Side-chain substitutions in a nanobody designed against a Bacteroidota superoxide dismutase

The target is superoxide dismutase from Bacteroidota, possibly a single domain of it: MKIIAIDRIMPSASDERIREVVIQEAIHTWVLYSNDVIRELYFRKDRPGVVLVLECPSVGDARMLLSSFPLVKAGVIEFDIIPVGYFVPFGTLFSQDLMERLH

The starting nanobody, numbered sequentially rather than by an antibody scheme, is: QVQLQESGGGLVQAGGSLTLSCAVSGLTSSNYLFGWFRQAPGKEREFVAAIDWSGGTTYYTDSVKGRFTISRDNAKNTVFLQMNSLKPEDTAVYYCAASNLLAWYFPSRAGLVDYWGQGTQVTVSS

Predicted complex (target, then binder):
């Protein structure tokens, strides 16, 4: 299943702790990207942050995977986990029942 | 050696405009996030704006959104801050800042800045 993961910065994070782990975070992210665990990754343009696109068997697997990130382990960020799927309305757009209701 | 040299500060009336410049030398700009911070008397340095090396992504503190614009000229290795609709509360020493690209997640944190300019005074009179 496809998972969207969006970070949140935790208020109590210290600059020293962030500086210690940001290098490890970049390496960890590269490993997951190069192994096709992370399918897409982006920096946000509306605020500082990232958007990750994962392919995982379940939300539980995604949570376990995201908990391994150095910034998550250090308590600097958390991820919101958003499972997504096919846009269902397109699958039903031309159903006979819907077409009868639109007339 | 790395040098960040600010210019363009001064005295301006409320509602006026001012452009700050930061000449960058001794850095390969593709490895750095650039920004502006400011410090009013008796306060800590606060984030104003940041720009990536490509100029494609910018961040602003809420109190300056819509009034300030950060930009850069890669050919001149210079970063700019256009300040419009200036208010007395914008009065501060403005510092140019350069942070390693690994600080991309946290552009507003002064503790992650690697290099600072010497600062330029901006004073907004009523």
């Amino acid at each position: 299943m496809k998972i969207i993961a969006i970070d949140r910065i935790m208020p109590s994070a210290s600059d020293e702790r962030i500086r210690e782990v940001v290098i490890q975070e970049a390496i960890h992210t590269w490993v997951l990207y190069s192994n096709d665990v992370i399918r897409e990754l982006y920096f946000r343009k509306d605020r500082p942050g990232v958007v990750l696109v994962l392919e995982c068997p379940s939300v539980g697997d995604a949570r376990m995977l995201l908990s391994s990130f150095p910034l998550v382990k250090a308590g600097v960020i958390e991820f919101d986990i958003i499972p997504v799927g096919y846009f269902v309305p397109f699958g039903t757009l031309f159903s006979q029942d819907l077409m009868e209701r639109l007339h | 050696q790395v040098q960040l040299q600010e210019s363009g500060g001064g005295l301006v009336q409320a509602g006026g405009s001012l452009t700050l410049s930061c000449a960058v030398s001794g850095l390969t700009s593709s490895n750095y996030l650039f920004g502006w911070f400011r410090q009013a008397p008796g306060k800590e340095r606060e984030f104003v704006a940041a720009i990536d090396w490509s100029g494609g992504t910018t961040y602003y503190t809420d109190s300056v959104k819509g009034r300030f614009t950060i930009s850069r000229d890669n050919a001149k290795n210079t970063v700019f801050l256009q300040m419009n609709s200036l208010k007395p509360e914008d009065t501060a020493v403005y510092y140019c800042a350069a942070s390693n690209l690994l600080a991309w997640y946290f552009p507003s944190r002064a503790g992650l800045v690697d290099y600072w300019g010497q600062g330029t005074q901006v004073t907004v009179s009523s």

All structures and binding outcomes described here are computed predictions, not measurements.

The first step is Gly111→Asp in CDR3 of the nanobody, where the glycine backbone forms hydrogen bonds with the target's Asp15 and Arg19. For this variant, the predicted affinity declines, and the parent sequence is kept. No reliable bound structure emerges, but a carboxylate might be repelled by Asp15, or the loop may need the flexibility of glycine.

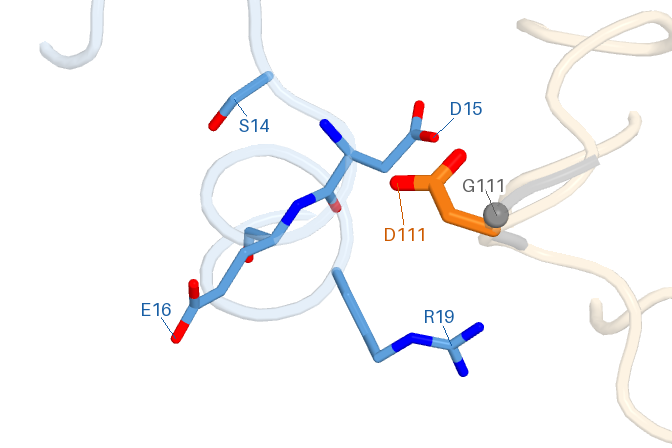
Gly111→Asp is overlaid on the parent pose near target Asp15 and Arg19, with the old side chain gray, the new one orange and target residues blue. Only one of the repeated predictions is pictured each time, with dashes for its possible hydrogen bonds; the text goes by what most predictions agree on, which may be fewer bonds.

The neighbouring Leu112, which lies against the target's Asp15, Ile18 and Arg19, is the site of Leu112→Tyr. The variant is predicted to associate less readily than the parent sequence and is set aside. Its position on the target is uncertain, though a long, rigid ring may fit this helical surface less well than leucine.

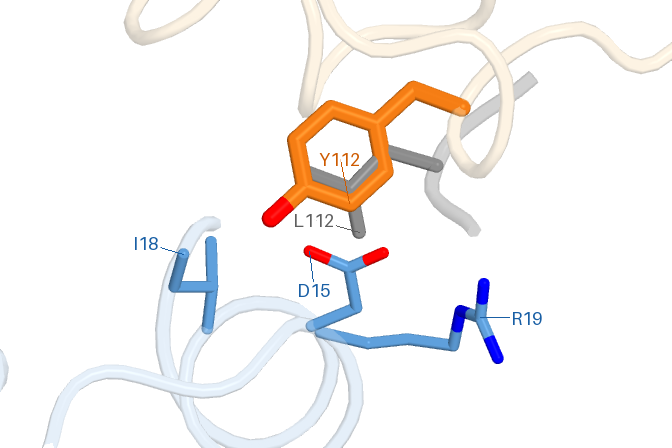
Leu112→Tyr is shown with target Asp15, Ile18 and Arg19.

Tyr105→Arg replaces a CDR3 tyrosine that rests on Val50, in a strand of the target. With this substitution, the target is expected to be held far more tightly, and the variant becomes the parent sequence. The arginine keeps the Val50 contact, reaches target Leu71 and forms salt bridges with Asp7 and Glu25, while the nanobody's Arg109 loses contact with Ile18. Arginine probably suits the site because its hydrocarbon stem can lie along nonpolar residues while its charged tip pairs with the acids.

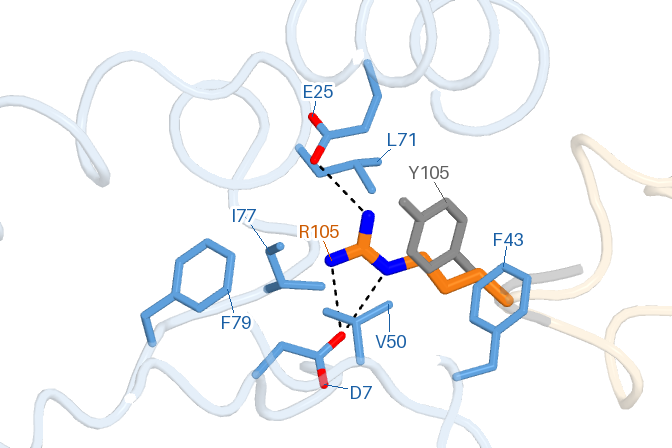
Tyr105→Arg is shown with target Asp7, Glu25, Val50 and Leu71.

Next, Trp104→Leu alters the CDR3 residue that meets the target's Phe43. The model indicates a stronger interface, and the leucine is carried forward. It touches the same phenylalanine, and the nanobody's Arg105 no longer reaches Leu71. These contacts do not explain the gain, although a smaller side chain may settle against Phe43 more easily.

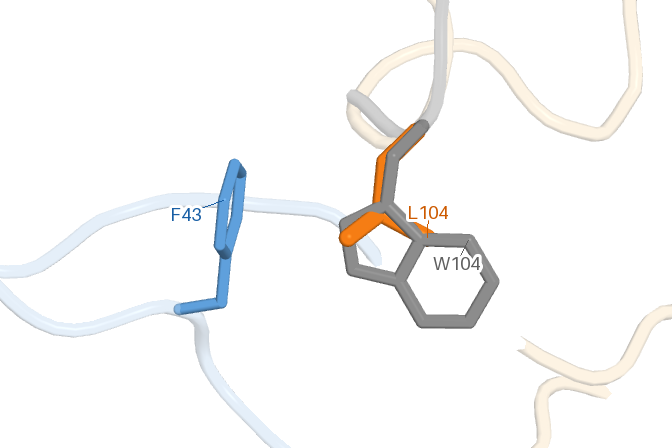
Trp104→Leu is shown with target Phe43.

In CDR2, Thr57→Ile changes a residue lying against Lys45 in a loop of the target. The computed affinity improves, and the substitution joins the parent sequence. Isoleucine retains Lys45 and also reaches target Phe43, while the nanobody's Leu112 gains contact with Asp15. Exchanging a hydroxyl for more hydrocarbon plausibly extends the nonpolar cover over the phenyl ring and the lysine stem.

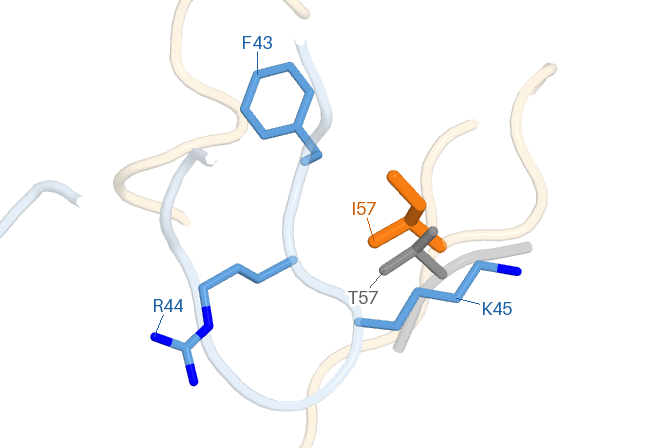
Thr57→Ile is shown with target Phe43, Arg44 and Lys45.

Arg109→Met concerns a CDR3 arginine that forms a hydrogen bond to the backbone of target Ala13 and lies against Asp15, with which it makes a salt bridge. The variant is predicted to associate far less readily, so arginine stays. The model cannot place this variant with confidence. Methionine is also long and flexible but offers neither a charge nor a side-chain hydrogen-bond donor, which suggests that the polar tip is what matters.

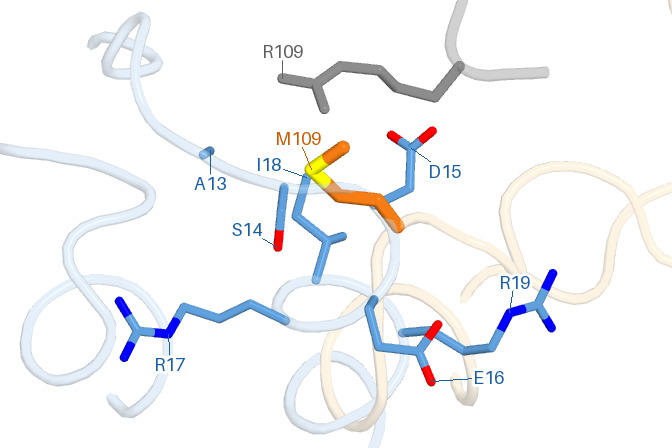
Arg109→Met is overlaid on the parent pose near target Ala13, Asp15 and Ile18.

Leu101→Thr falls at a CDR3 position with no persistent contact with the target. Were it adopted, the target would be held about equally tightly, according to the prediction, and the parent sequence is unchanged. Threonine makes no lasting contact either, consistent with a position that contributes little to the interface.

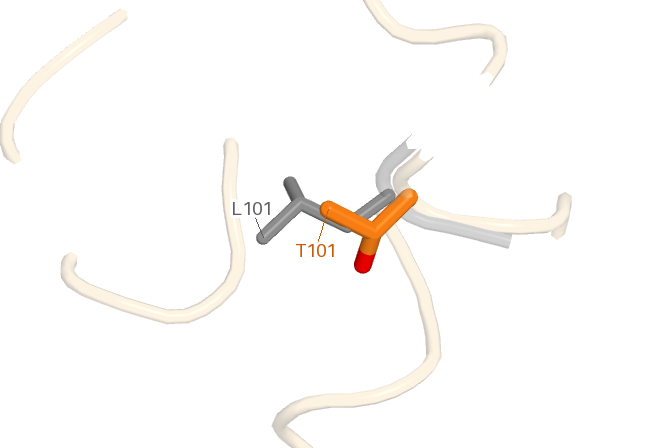
Leu101→Thr is shown with no target residue close enough to be drawn.

Arg105→Tyr restores the original residue in place of the arginine, which now pairs with target Asp7 and Glu25 and touches Gly49 and Val50. The modelled interface is greatly weakened, and arginine is retained. The tyrosine contacts only target Phe43, while the nanobody's Leu102 picks up Val22 and its Arg109 regains Ile18. Those additions appear to be poor compensation for the lost salt bridges.

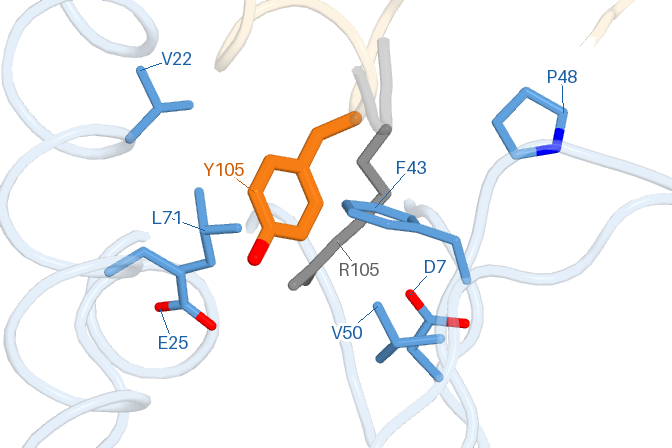
Arg105→Tyr is shown with target Asp7, Glu25, Phe43 and Val50.

Leu104→Tyr places an aromatic ring where the nanobody's leucine meets target Phe43. Predicted affinity falls steeply, and the leucine remains. Tyrosine still touches Phe43, but the nanobody shifts on the target and its Leu102 loses Ile23. Since leucine also outperforms tryptophan here, the site seems to prefer a compact aliphatic group to a large ring, even though its partner is aromatic.

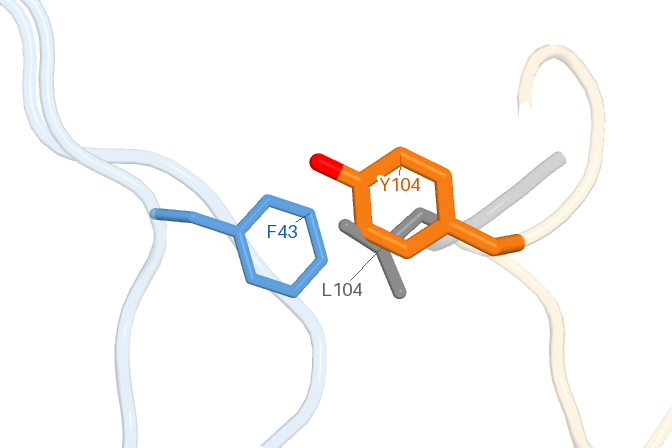
Leu104→Tyr is shown with target Phe43.

Val113→Gln changes a CDR3 residue that only grazes the target's Arg19. The variant is expected to associate much less readily than the parent sequence and is not kept. It yields no dependable pose, and so slight a contact does not account for the loss. The valine may instead help to hold CDR3 in shape, a role that a longer, polar side chain could fill poorly.

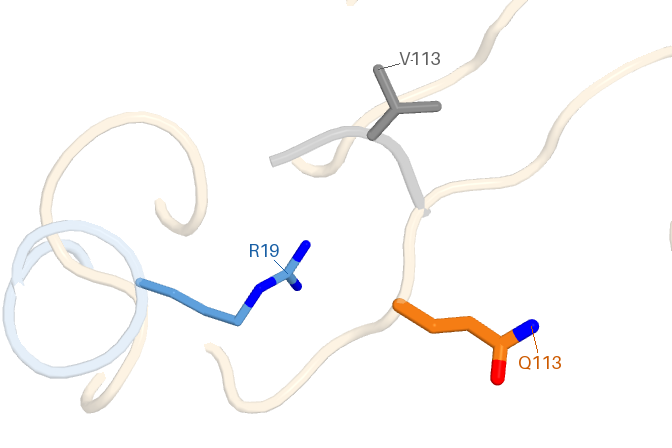
Val113→Gln is overlaid on the parent pose near target Arg19.

Ala103→Tyr enlarges a CDR3 residue that has no consistent contact with the target. With tyrosine in place, the target is predicted to be held more tightly, and this variant becomes the parent sequence. The ring lies across Ile18, Arg19 and Val22, probably covering helical surface that alanine cannot reach. The surrounding nanobody residues adjust: Leu102 trades Ile23 for Val22, Arg109 settles against Ala13 and Ile18, Phe106 loses Val22, and Gly111 loses its hydrogen bond to Asp15.

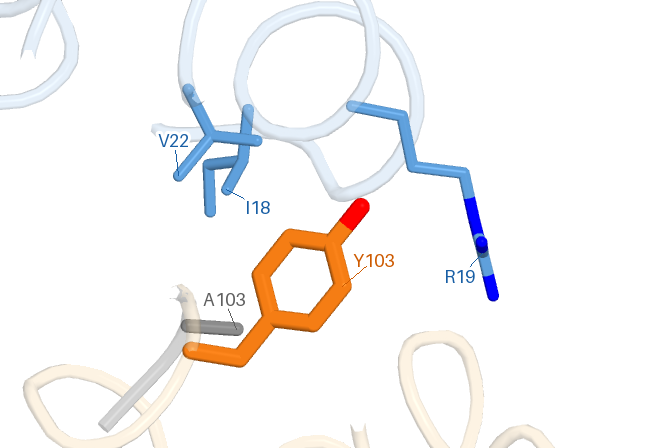
Ala103→Tyr is shown with target Ile18, Arg19 and Val22.

Beside it in CDR3, Leu102→Phe replaces a leucine that touches target Val22. The model leaves the strength of the interface about the same, and the parent sequence keeps leucine. Phenylalanine spreads over the target's Val22, Ile23 and Ala26, so a broader contact does not necessarily bring a predicted gain.

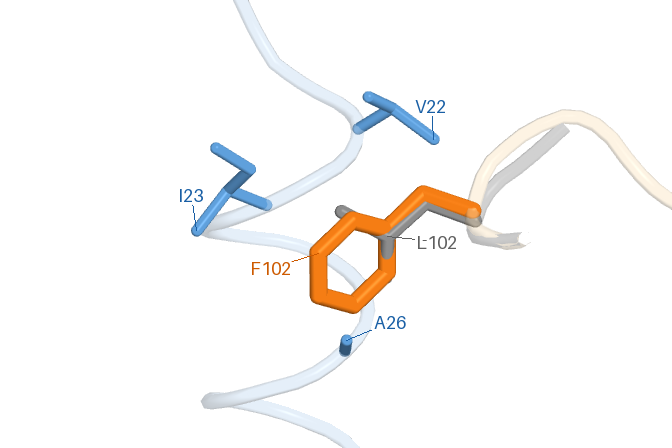
Leu102→Phe is shown with target Val22, Ile23 and Ala26.

Arg109→Tyr returns to the nanobody arginine that bonds to the backbone of target Ala13, pairs with Asp15 and now also lies against Ala13 and Ile18. Computed affinity declines sharply, and the substitution is rejected. As with methionine, no trustworthy pose results. Tyrosine can donate a hydrogen bond but cannot form the salt bridge, so both replacements point to a need for positive charge near Asp15.

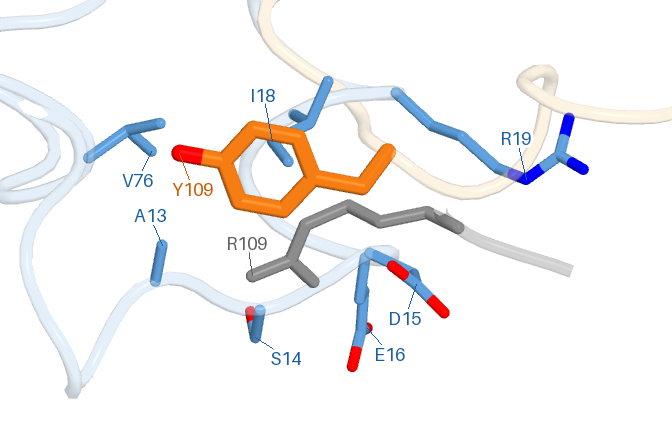
Arg109→Tyr is overlaid on the parent pose near target Ala13, Asp15 and Ile18.

Phe106→Tyr adds a hydroxyl to the CDR3 ring that sits among the target's Ile9, Ile18, Leu71 and Val76. The variant is predicted to associate less readily, and phenylalanine is kept. Tyrosine preserves these contacts except for Leu71. The likely cost is that of placing a polar group among hydrocarbon side chains that offer it no hydrogen bond.

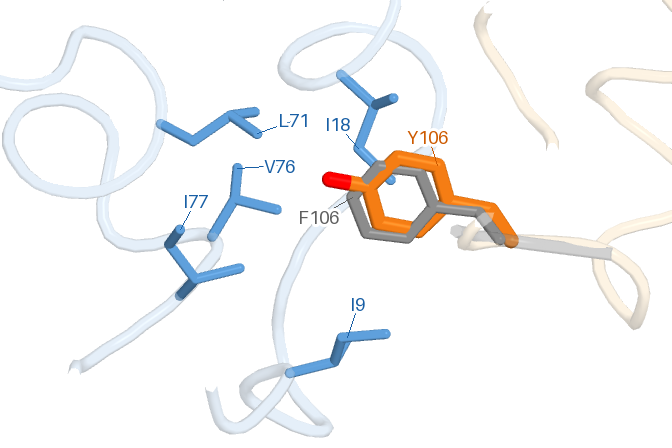
Phe106→Tyr is shown with target Ile9, Ile18, Leu71 and Val76.

Tyr103→Trp exchanges the nanobody ring lying over target Ile18, Arg19 and Val22 for a larger one. Should it be adopted, the target is expected to be held far more weakly, so tyrosine stays. Tryptophan keeps Arg19 and Val22 but misses Ile18. Elsewhere in the nanobody, Leu112 gains a backbone hydrogen bond and Asp114 a salt bridge to Arg19, whereas Ile57 loses Lys45, Arg105 loses Gly49 and Arg109 loses Ile18. The site seems to reward a single ring over alanine, while the bulkier indole may disturb the fit more widely.

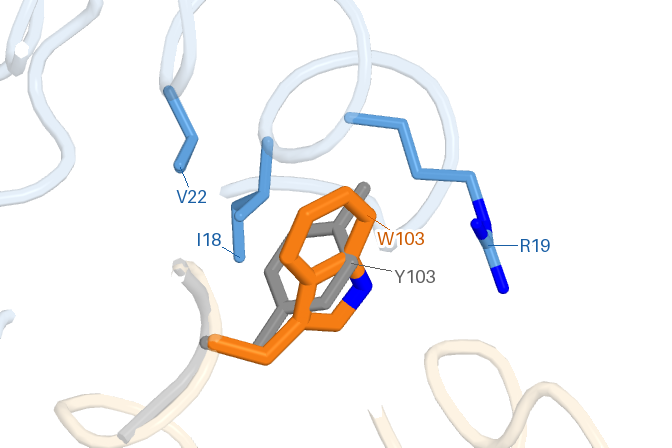
Tyr103→Trp is shown with target Ile18, Arg19 and Val22.

Arg105→Tyr is then tested in the parent sequence that carries Tyr103, where the arginine pairs with target Asp7 and Glu25 and touches Phe43, Gly49 and Val50. The model gives a weaker interface, though by a smaller margin than in the earlier reversion, and arginine is retained. This time tyrosine forms a hydrogen bond with Asp7 and contacts Asp7, Ile9, Phe43, Gly49, Val50 and Ile77, while the nanobody's Ile57 loses Lys45 and its Arg109 no longer rests against Ala13. Even this extensive contact apparently cannot replace the salt bridges.

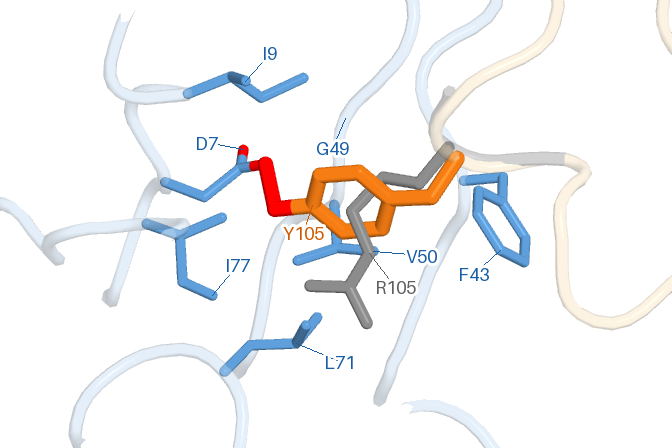
Arg105→Tyr is shown with target Asp7, Ile9, Phe43, Gly49, Val50 and Ile77.

The best design overall is Thr57→Ile + Ala103→Tyr + Trp104→Leu + Tyr105→Arg, which has a confidently modelled interface and is predicted to bind far better than the starting nanobody.

Its sequence is: QVQLQESGGGLVQAGGSLTLSCAVSGLTSSNYLFGWFRQAPGKEREFVAAIDWSGGITYYTDSVKGRFTISRDNAKNTVFLQMNSLKPEDTAVYYCAASNLLYLRFPSRAGLVDYWGQGTQVTVSS

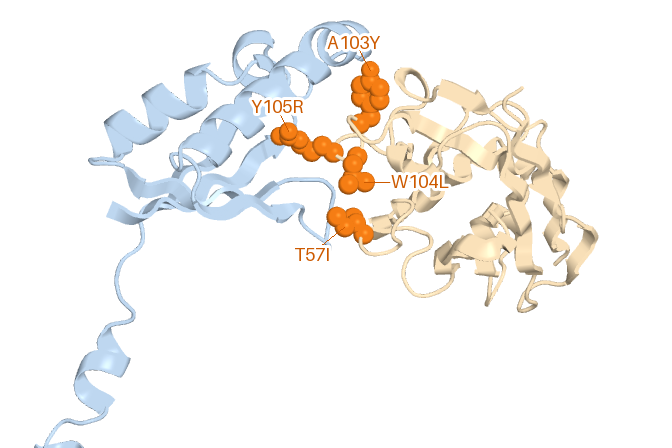
The final complex shows the target in pale blue and the nanobody in pale orange, with side chains that differ from the start as orange spheres.

The predictions favor a binder that combines well-placed positive charges with nonpolar side chains of the right size. CDR3 carries most of the interface, with Arg105 pairing with the target's Asp7 and Glu25, and Arg109 engaging Asp15 and the backbone of Ala13. Among the nonpolar contacts, the predictions prefer phenylalanine at nanobody position 106 for the patch around Ile9, Ile18, Leu71 and Val76, tyrosine at 103 and leucine at 112 for the helix bearing Ile18 and Arg19, and the aliphatic Leu104 and Ile57 for Phe43. The nanobody's Gly56, Tyr59 and Pro107 engage the target loop from Arg44 to Pro48, but their importance is untested.

Nanobody positions 101 and 102 tolerate the substitutions tried without benefit, whereas Gly111 and Val113 appear best left alone. The changes to avoid, on these predictions, are removing the charge at 105 or 109, adding a hydroxyl at 106, and introducing an acid at 111, tryptophan at 103, or a large ring at 104 or 112.